The target is the protein component of ribonuclease P, the enzyme that trims precursor tRNAs, from a Flavobacteriales bacterium.

Target sequence: MSKHTFGKSHRLKSKKQIEWLFVEGNSFIEFPLRVVWLCTEATESSVQIAFSISKKSLPKAVHRNHVKRLLRDSYRRQNQALKSMVHEKGKQLQMMFIFLDKQLWKYHDLDNKISVTLKRLQEEL

Starting binder, a nanobody: QVQLQESGGGLVQAGGSLRLSCAVSGITSNLYFTYWYRQAPGKQRELVAIITRKGSADYADSAKGRFTISRDNTKNTVYLQMDNLKPEDTAVYYCNAFDLDNDYWGQGTQVTVSS

The two are predicted to dock like this:
Amino acid sequence: MSKHTFGKSHRLKSKKQIEWLFVEGNSFIEFPLRVVWLCTEATESSVQIAFSISKKSLPKAVHRNHVKRLLRDSYRRQNQALKSMVHEKGKQLQMMFIFLDKQLWKYHDLDNKISVTLKRLQEEL
Amino acid sequence: QVQLQESGGGLVQAGGSLRLSCAVSGITSNLYFTYWYRQAPGKQRELVAIITRKGSADYADSAKGRFTISRDNTKNTVYLQMDNLKPEDTAVYYCNAFDLDNDYWGQGTQVTVSS
């Protein structure tokens, strides 16, 4: 059975976790995404992610929710290799994907960007 | 306050066609995007197609070239025309929309494509 699920245990929720991520983490840009990530040693491996779209980028809430849904759907479908690598290396990975553009993207194009981003993250681990 | 009801599913042979309908009722003024998803047994629900209130369409790769999403605003109905169907298209198809506070899903309609 394929593990293309996105549950609450996979979300960065804590304000303190997010602040720690920005203080200690690394970042790169794969436009339209800014990726902030932190990988640490852990006794129990995990992968947590948050998606962020600012009001400055997309002023309408419906547009922000739409983009967040597309990013989440695409990530969920493609995250297995990254999750396996993190597990095999005994690490904990925390990520935030920040959408930077001021216009909506078609799903195919966002899907391709998620693919490239996840491959790049695997190279950085 | 918003209800979505899918119809048009059924059994069809490979190469055949089906047209799914999503009837939308209730207060629709804040529904800017309508989605078709599908879920095959043992798999995650996956996005198939998207249509905006103004009729602009967007597709997942699995649907491009074979499926067409459209809408009729006089009937408050969104359609998914599925052509050249394949066994891997077998799934429950769901209509979905959201407003600022709520995520609305239909009950789903079964599509079964026999080889």

The site is largely helical and rich in basic side chains, covering parts of the target from Lys60 to Arg77 and from Leu104 to Asp111. Numbering runs sequentially along each chain, without an antibody scheme.

All structures and binding effects here are computed, not measured. Each variant makes replacements in the incumbent, the best binder so far, and is compared with it.

Q: What happens with leucine in place of both Tyr35 and Asp103?

A: The pair is predicted to impair binding greatly. In the incumbent, Tyr35 of CDR1 hydrogen-bonds to target His66 and rests against His66 and Arg69, while Asp103 of CDR3 forms a salt bridge with that arginine. Leucine can make neither polar interaction, which may explain why no reliable binding arrangement emerges.

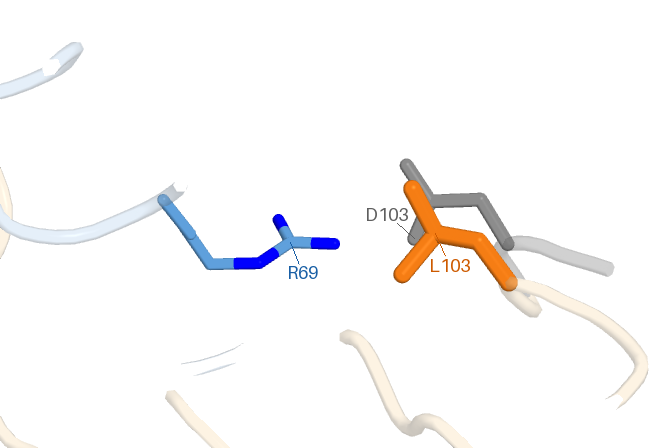
Leucine in place of Asp103, overlaid on the incumbent's pose, with the old side chain gray, the new one orange and target Arg69 blue. Dashes in these pictures mark polar contacts in a single prediction; the text goes by what most predictions agree on, which may be fewer bonds.

Q: What about phenylalanine in place of Tyr35 and threonine in place of Leu100?

A: Predicted binding is severely impaired, and the variant cannot be placed with confidence. Phenylalanine keeps the ring but lacks the hydroxyl for bonding to target His66. Threonine offers less nonpolar surface where Leu100 met target Ala61. Either loss could matter.

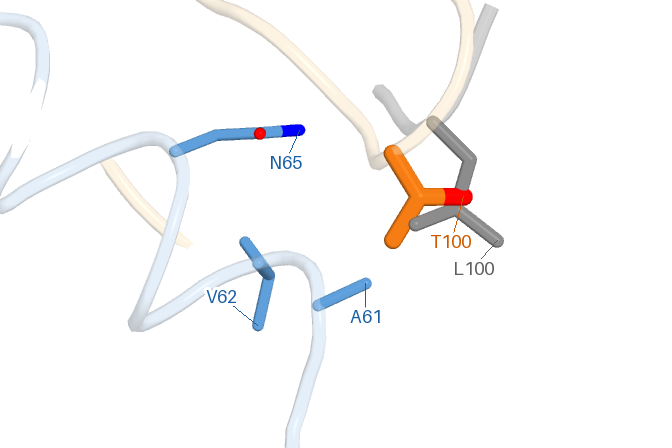
Threonine in place of Leu100, overlaid on the incumbent's pose near target Ala61, Val62 and Asn65.

Q: How does the binder fare with isoleucine in place of Phe33 and tryptophan in place of Phe98?

A: A large impairment is predicted, with no dependable pose. Both phenylalanines touch target Val62 and His66; Phe33 also reaches target His63 and Leu104, and Phe98 target Asn65 and Arg69. Tryptophan may be too bulky against this helix.

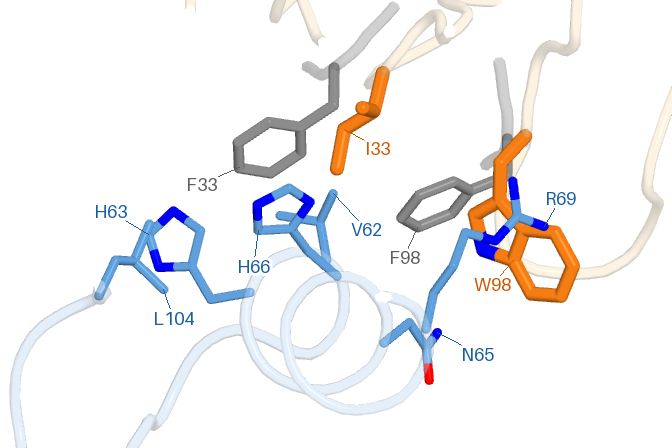
Isoleucine in place of Phe33 and tryptophan in place of Phe98, with target Val62, His63, Asn65, His66, Arg69 and Leu104.

Q: And leucine in place of Phe98, with isoleucine in place of Leu100?

A: Binding is predicted to stay about the same, so the incumbent remains. Leu98 keeps target Asn65 and His66 but gives up Val62 and Arg69. Ile100 still touches target Ala61 and adds a backbone hydrogen bond to Asn65, while binder Asp58 stops leaning on target Tyr107. Gains and losses may cancel.

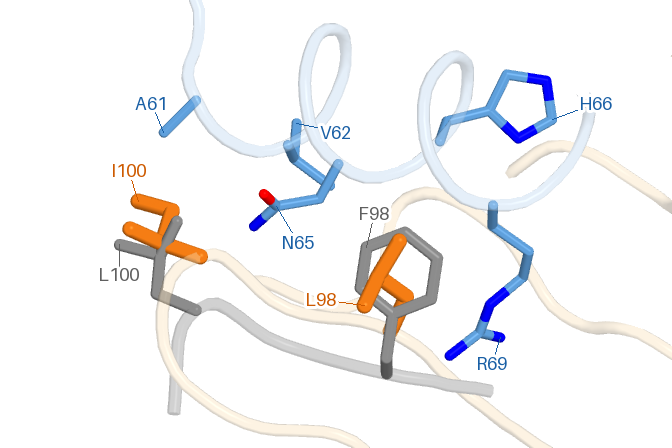
Leucine in place of Phe98 and isoleucine in place of Leu100, with target Ala61, Val62, Asn65, His66 and Arg69.

Q: What follows from glutamine in place of Phe33 and leucine in place of Tyr35?

A: These replacements are predicted to impair binding sharply, leaving the pose uncertain. Both remove aromatic rings that lay against target His66, and the tyrosine's hydrogen bond is no longer possible, so that histidine is probably left poorly covered.

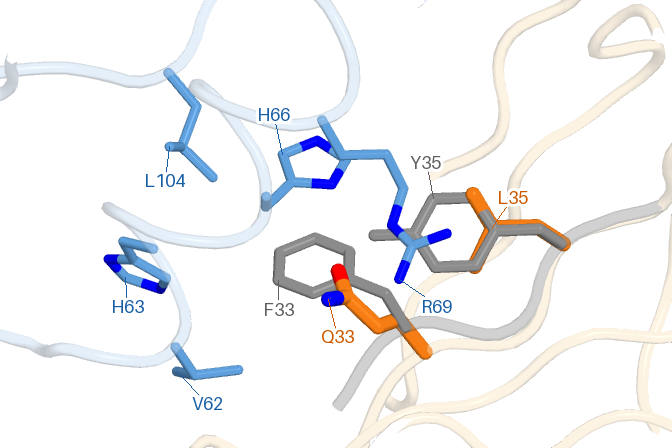
Glutamine in place of Phe33 and leucine in place of Tyr35, overlaid on the incumbent's pose near target Val62, His63, His66, Arg69 and Leu104.

Q: What about isoleucine in place of Phe33 and leucine in place of Phe98?

A: This variant is predicted to improve binding and becomes the incumbent. Ile33 keeps target Val62 and His66, Leu98 keeps target Val62, Asn65 and His66, and binder Asp101 gains a hydrogen bond to Asn65. The earlier Ile33 variant differed only in having tryptophan at 98, so leucine is clearly preferred there, perhaps because it fits more easily.

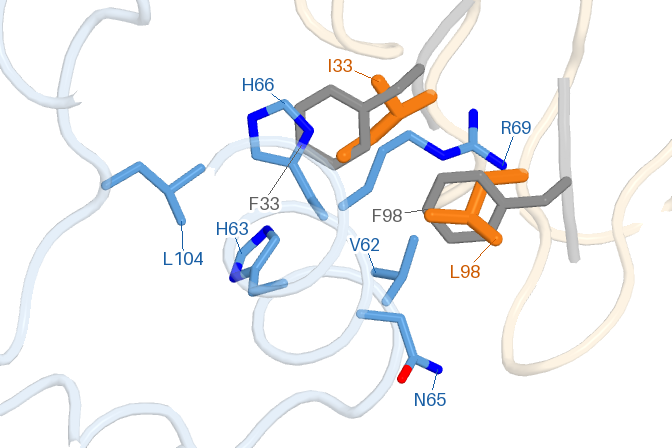
Isoleucine in place of Phe33 and leucine in place of Phe98, with target Val62, His63, Asn65, His66, Arg69 and Leu104.

Q: What comes of proline in place of Leu31 and methionine in place of Tyr35?

A: Modelled binding is greatly impaired, and no convincing complex forms. Leu31 touched target Val62, and proline may distort CDR1. Methionine supplies neither the ring nor the hydroxyl that Tyr35 presented to target His66.

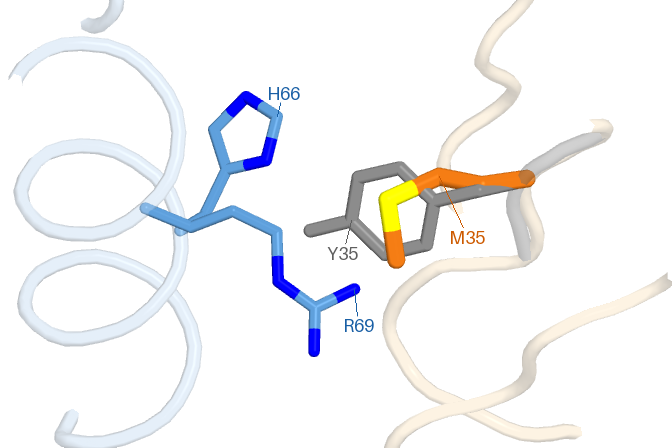
Methionine in place of Tyr35, overlaid on the incumbent's pose near target His66 and Arg69.

Q: And threonine in place of Asp58, with isoleucine in place of Asn96?

A: The prediction is a severe impairment, with no settled pose. Asp58 of CDR2 lay against target Lys106 and hydrogen-bonded to the backbone of Tyr107, while Asn96 bonded to target Arg69. Threonine may not reach that backbone, and isoleucine's side chain cannot hydrogen-bond.

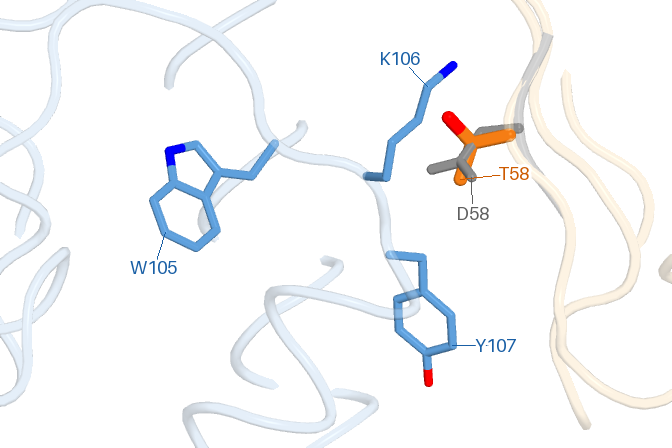
Threonine in place of Asp58, overlaid on the incumbent's pose near target Trp105, Lys106 and Tyr107.

Q: What happens with valine in place of Ile50 and histidine in place of Ala57?

A: Together they are predicted to impair binding greatly. The shorter valine keeps target His66 but loses Leu70, while His57 retains the backbone bond to target Lys106. Elsewhere, binder Gln44 and Asp101 lose hydrogen bonds to target Arg76 and Asn65, and Leu98 parts from target His66, suggesting a wider loosening.

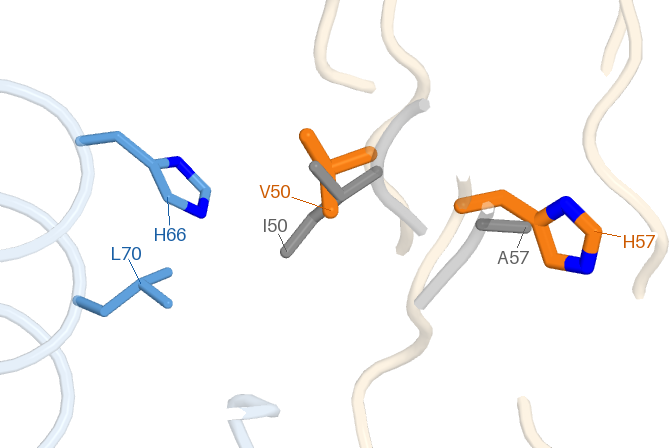
Valine in place of Ile50 and histidine in place of Ala57, with target His66 and Leu70.

Q: How about asparagine in place of Ile33 and glutamate in place of Asp103?

A: Predicted binding is heavily impaired, and the binder's placement is unclear. Asparagine puts a polar group where isoleucine met target Val62 and His66. Glutamate keeps the charge, but its extra length may misalign the salt bridge to target Arg69.

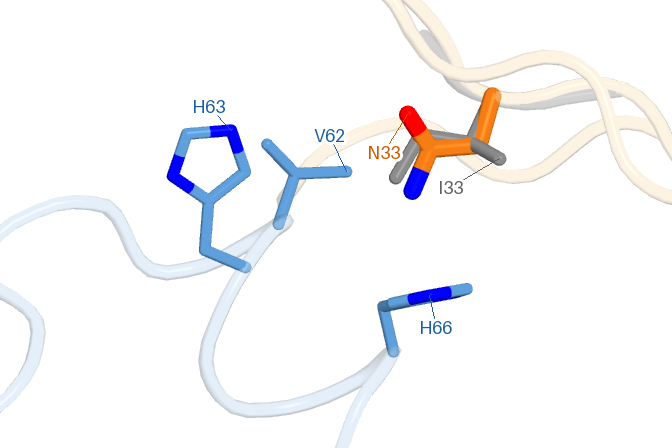
Asparagine in place of Ile33, overlaid on the incumbent's pose near target Val62, His63 and His66.

Q: What follows from isoleucine in place of Leu98 and valine in place of Leu100?

A: A large impairment is predicted, without a trustworthy pose. Leu98 lay against target Val62, Asn65 and His66, and the backbone of Leu100 bonded to Asn65. Both new side chains branch next to the backbone, which might reshape CDR3, although isoleucine at 100 was tolerated earlier.

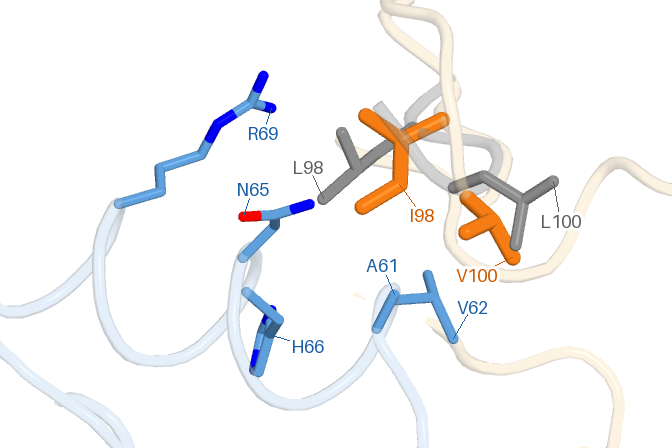
Isoleucine in place of Leu98 and valine in place of Leu100, overlaid on the incumbent's pose near target Ala61, Val62, Asn65, His66 and Arg69.

Q: And tyrosine in place of Ile33, with asparagine in place of Lys54?

A: The pair is predicted to improve binding greatly, giving a new incumbent. Tyr33 keeps target Val62 and His66 and now both touches and hydrogen-bonds to His63. Binder Tyr37 gains contact with target Asp73, though the bonds from Gln44 to target Arg76 and from Asp101 to target Asn65 disappear. Position 54 makes no lasting contact before or after, so tyrosine is the likelier, though unproven, cause.

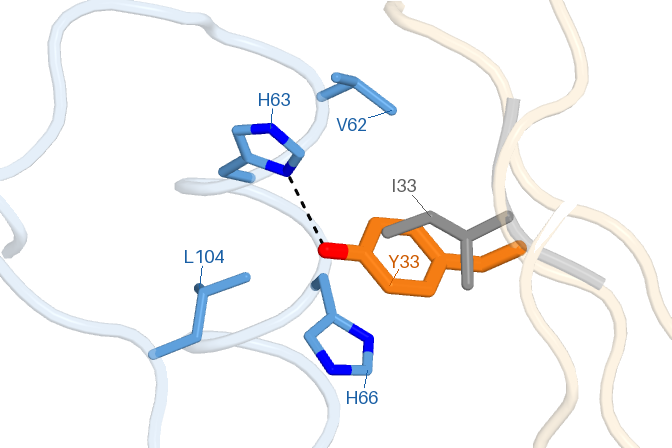
Tyrosine in place of Ile33, with target Val62, His63, His66 and Leu104.

Q: What comes of lysine in place of Ser56 and asparagine in place of Asp58?

A: Computed binding is sharply impaired. Position 56 still has no stable contact, and Asn58 preserves the interactions with target Lys106 and Tyr107. However, the binder shifts, and its Ala57 loses the backbone bond to Lys106. A more positive CDR2 may be unwelcome beside that lysine.

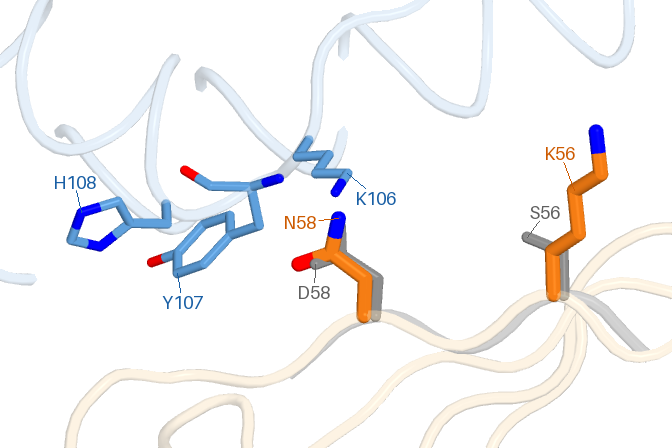
Lysine in place of Ser56 and asparagine in place of Asp58, with target Lys106, Tyr107 and His108.

Q: What about isoleucine in place of Tyr33 and valine in place of Leu100?

A: This is predicted to impair binding greatly. Ile33 loses target His63 altogether. Leu100 touched target Ala61 and bonded to Asn65, whereas valine only grazes these and Val62. Binder Tyr37 also stops resting on target Asp73. Both replacements plausibly contribute.

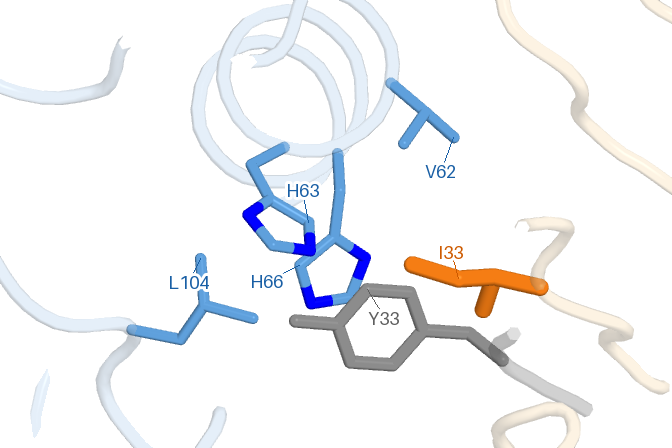
Isoleucine in place of Tyr33, with target Val62, His63, His66 and Leu104.

Q: How does the binder fare with threonine in place of Tyr33 and glutamate in place of Ile50?

A: Severely impaired binding is predicted, with no reliable pose. Threonine is probably too short to reach target His63, and glutamate brings a charge to the spot where isoleucine nestled against target His66 and Leu70.

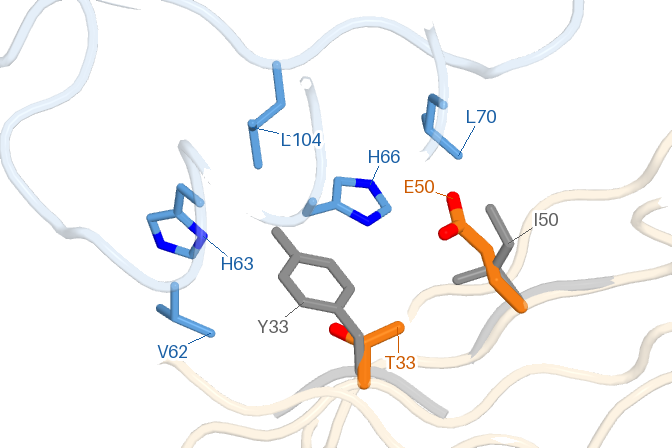
Threonine in place of Tyr33 and glutamate in place of Ile50, overlaid on the incumbent's pose near target Val62, His63, His66, Leu70 and Leu104.

Q: What happens with aspartate in place of Leu31 and alanine in place of Leu100?

A: Binding is predicted to improve, and both replacements pass into the incumbent. Leu31 by now had no persistent contact, but Asp31 forms a salt bridge with target Lys60 and touches Val62. Ala100 keeps the contact with target Ala61 and the backbone bond to Asn65, suggesting that bulk is unnecessary. Binder Asp99 adds another backbone bond to Asn65.

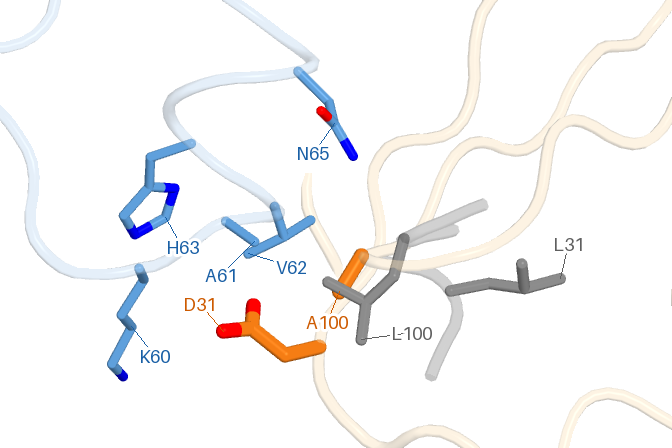
Aspartate in place of Leu31 and alanine in place of Leu100, with target Lys60, Ala61, Val62, His63 and Asn65.

Q: And leucine in place of Tyr33, with aspartate in place of Asn96?

A: The variant is predicted to impair binding. Asp96 turns a hydrogen bond with target Arg69 into a salt bridge, but Leu33 retains only target His66. Binder Tyr37 loses its bond to Arg69, and Ala100 its contact with target Ala61. These losses seem to outweigh the new charge pair.

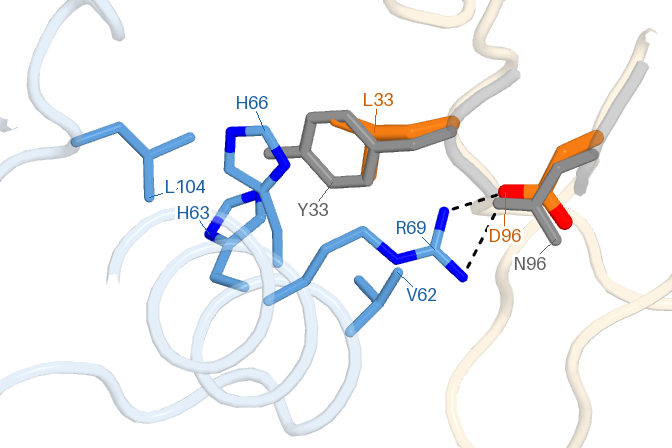
Leucine in place of Tyr33 and aspartate in place of Asn96, with target Val62, His63, His66, Arg69 and Leu104.

The best design overall carries Asp31, Tyr33, Asn54, Leu98 and Ala100. Its modelled interface is confident, and its predicted binding is greatly improved over the start.

Final sequence: QVQLQESGGGLVQAGGSLRLSCAVSGITSNDYYTYWYRQAPGKQRELVAIITRNGSADYADSAKGRFTISRDNTKNTVYLQMDNLKPEDTAVYYCNALDADNDYWGQGTQVTVSS

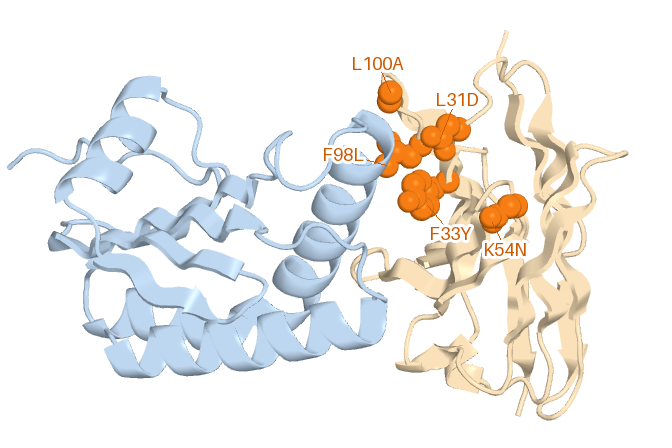
The final complex, with the target pale blue, the binder pale orange and side chains that differ from the start as orange spheres.

The predictions favor a binder that surrounds target His66 and its helical neighbors. That means tyrosines at 33 and 35 bonding to target His63 and His66, isoleucine at 50 reaching target Leu70, and leucine at 98. Alanine suffices at 100, where the backbone bonds to target Asn65. Around this core, they favor polar partners for a basic surface: binder Asp31 for target Lys60, Asn96 and Asp103 for target Arg69, and Asp58 for target Lys106 and the Tyr107 backbone. Framework Tyr37 adds bonds to target Arg69 and Asp73.

They disfavor tryptophan at 98 and, less certainly because replacements came in pairs, removal of either CDR1 tyrosine, smaller polar residues at 33, a shorter or charged residue at 50, valine at 100, and extra positive charge near target Lys106.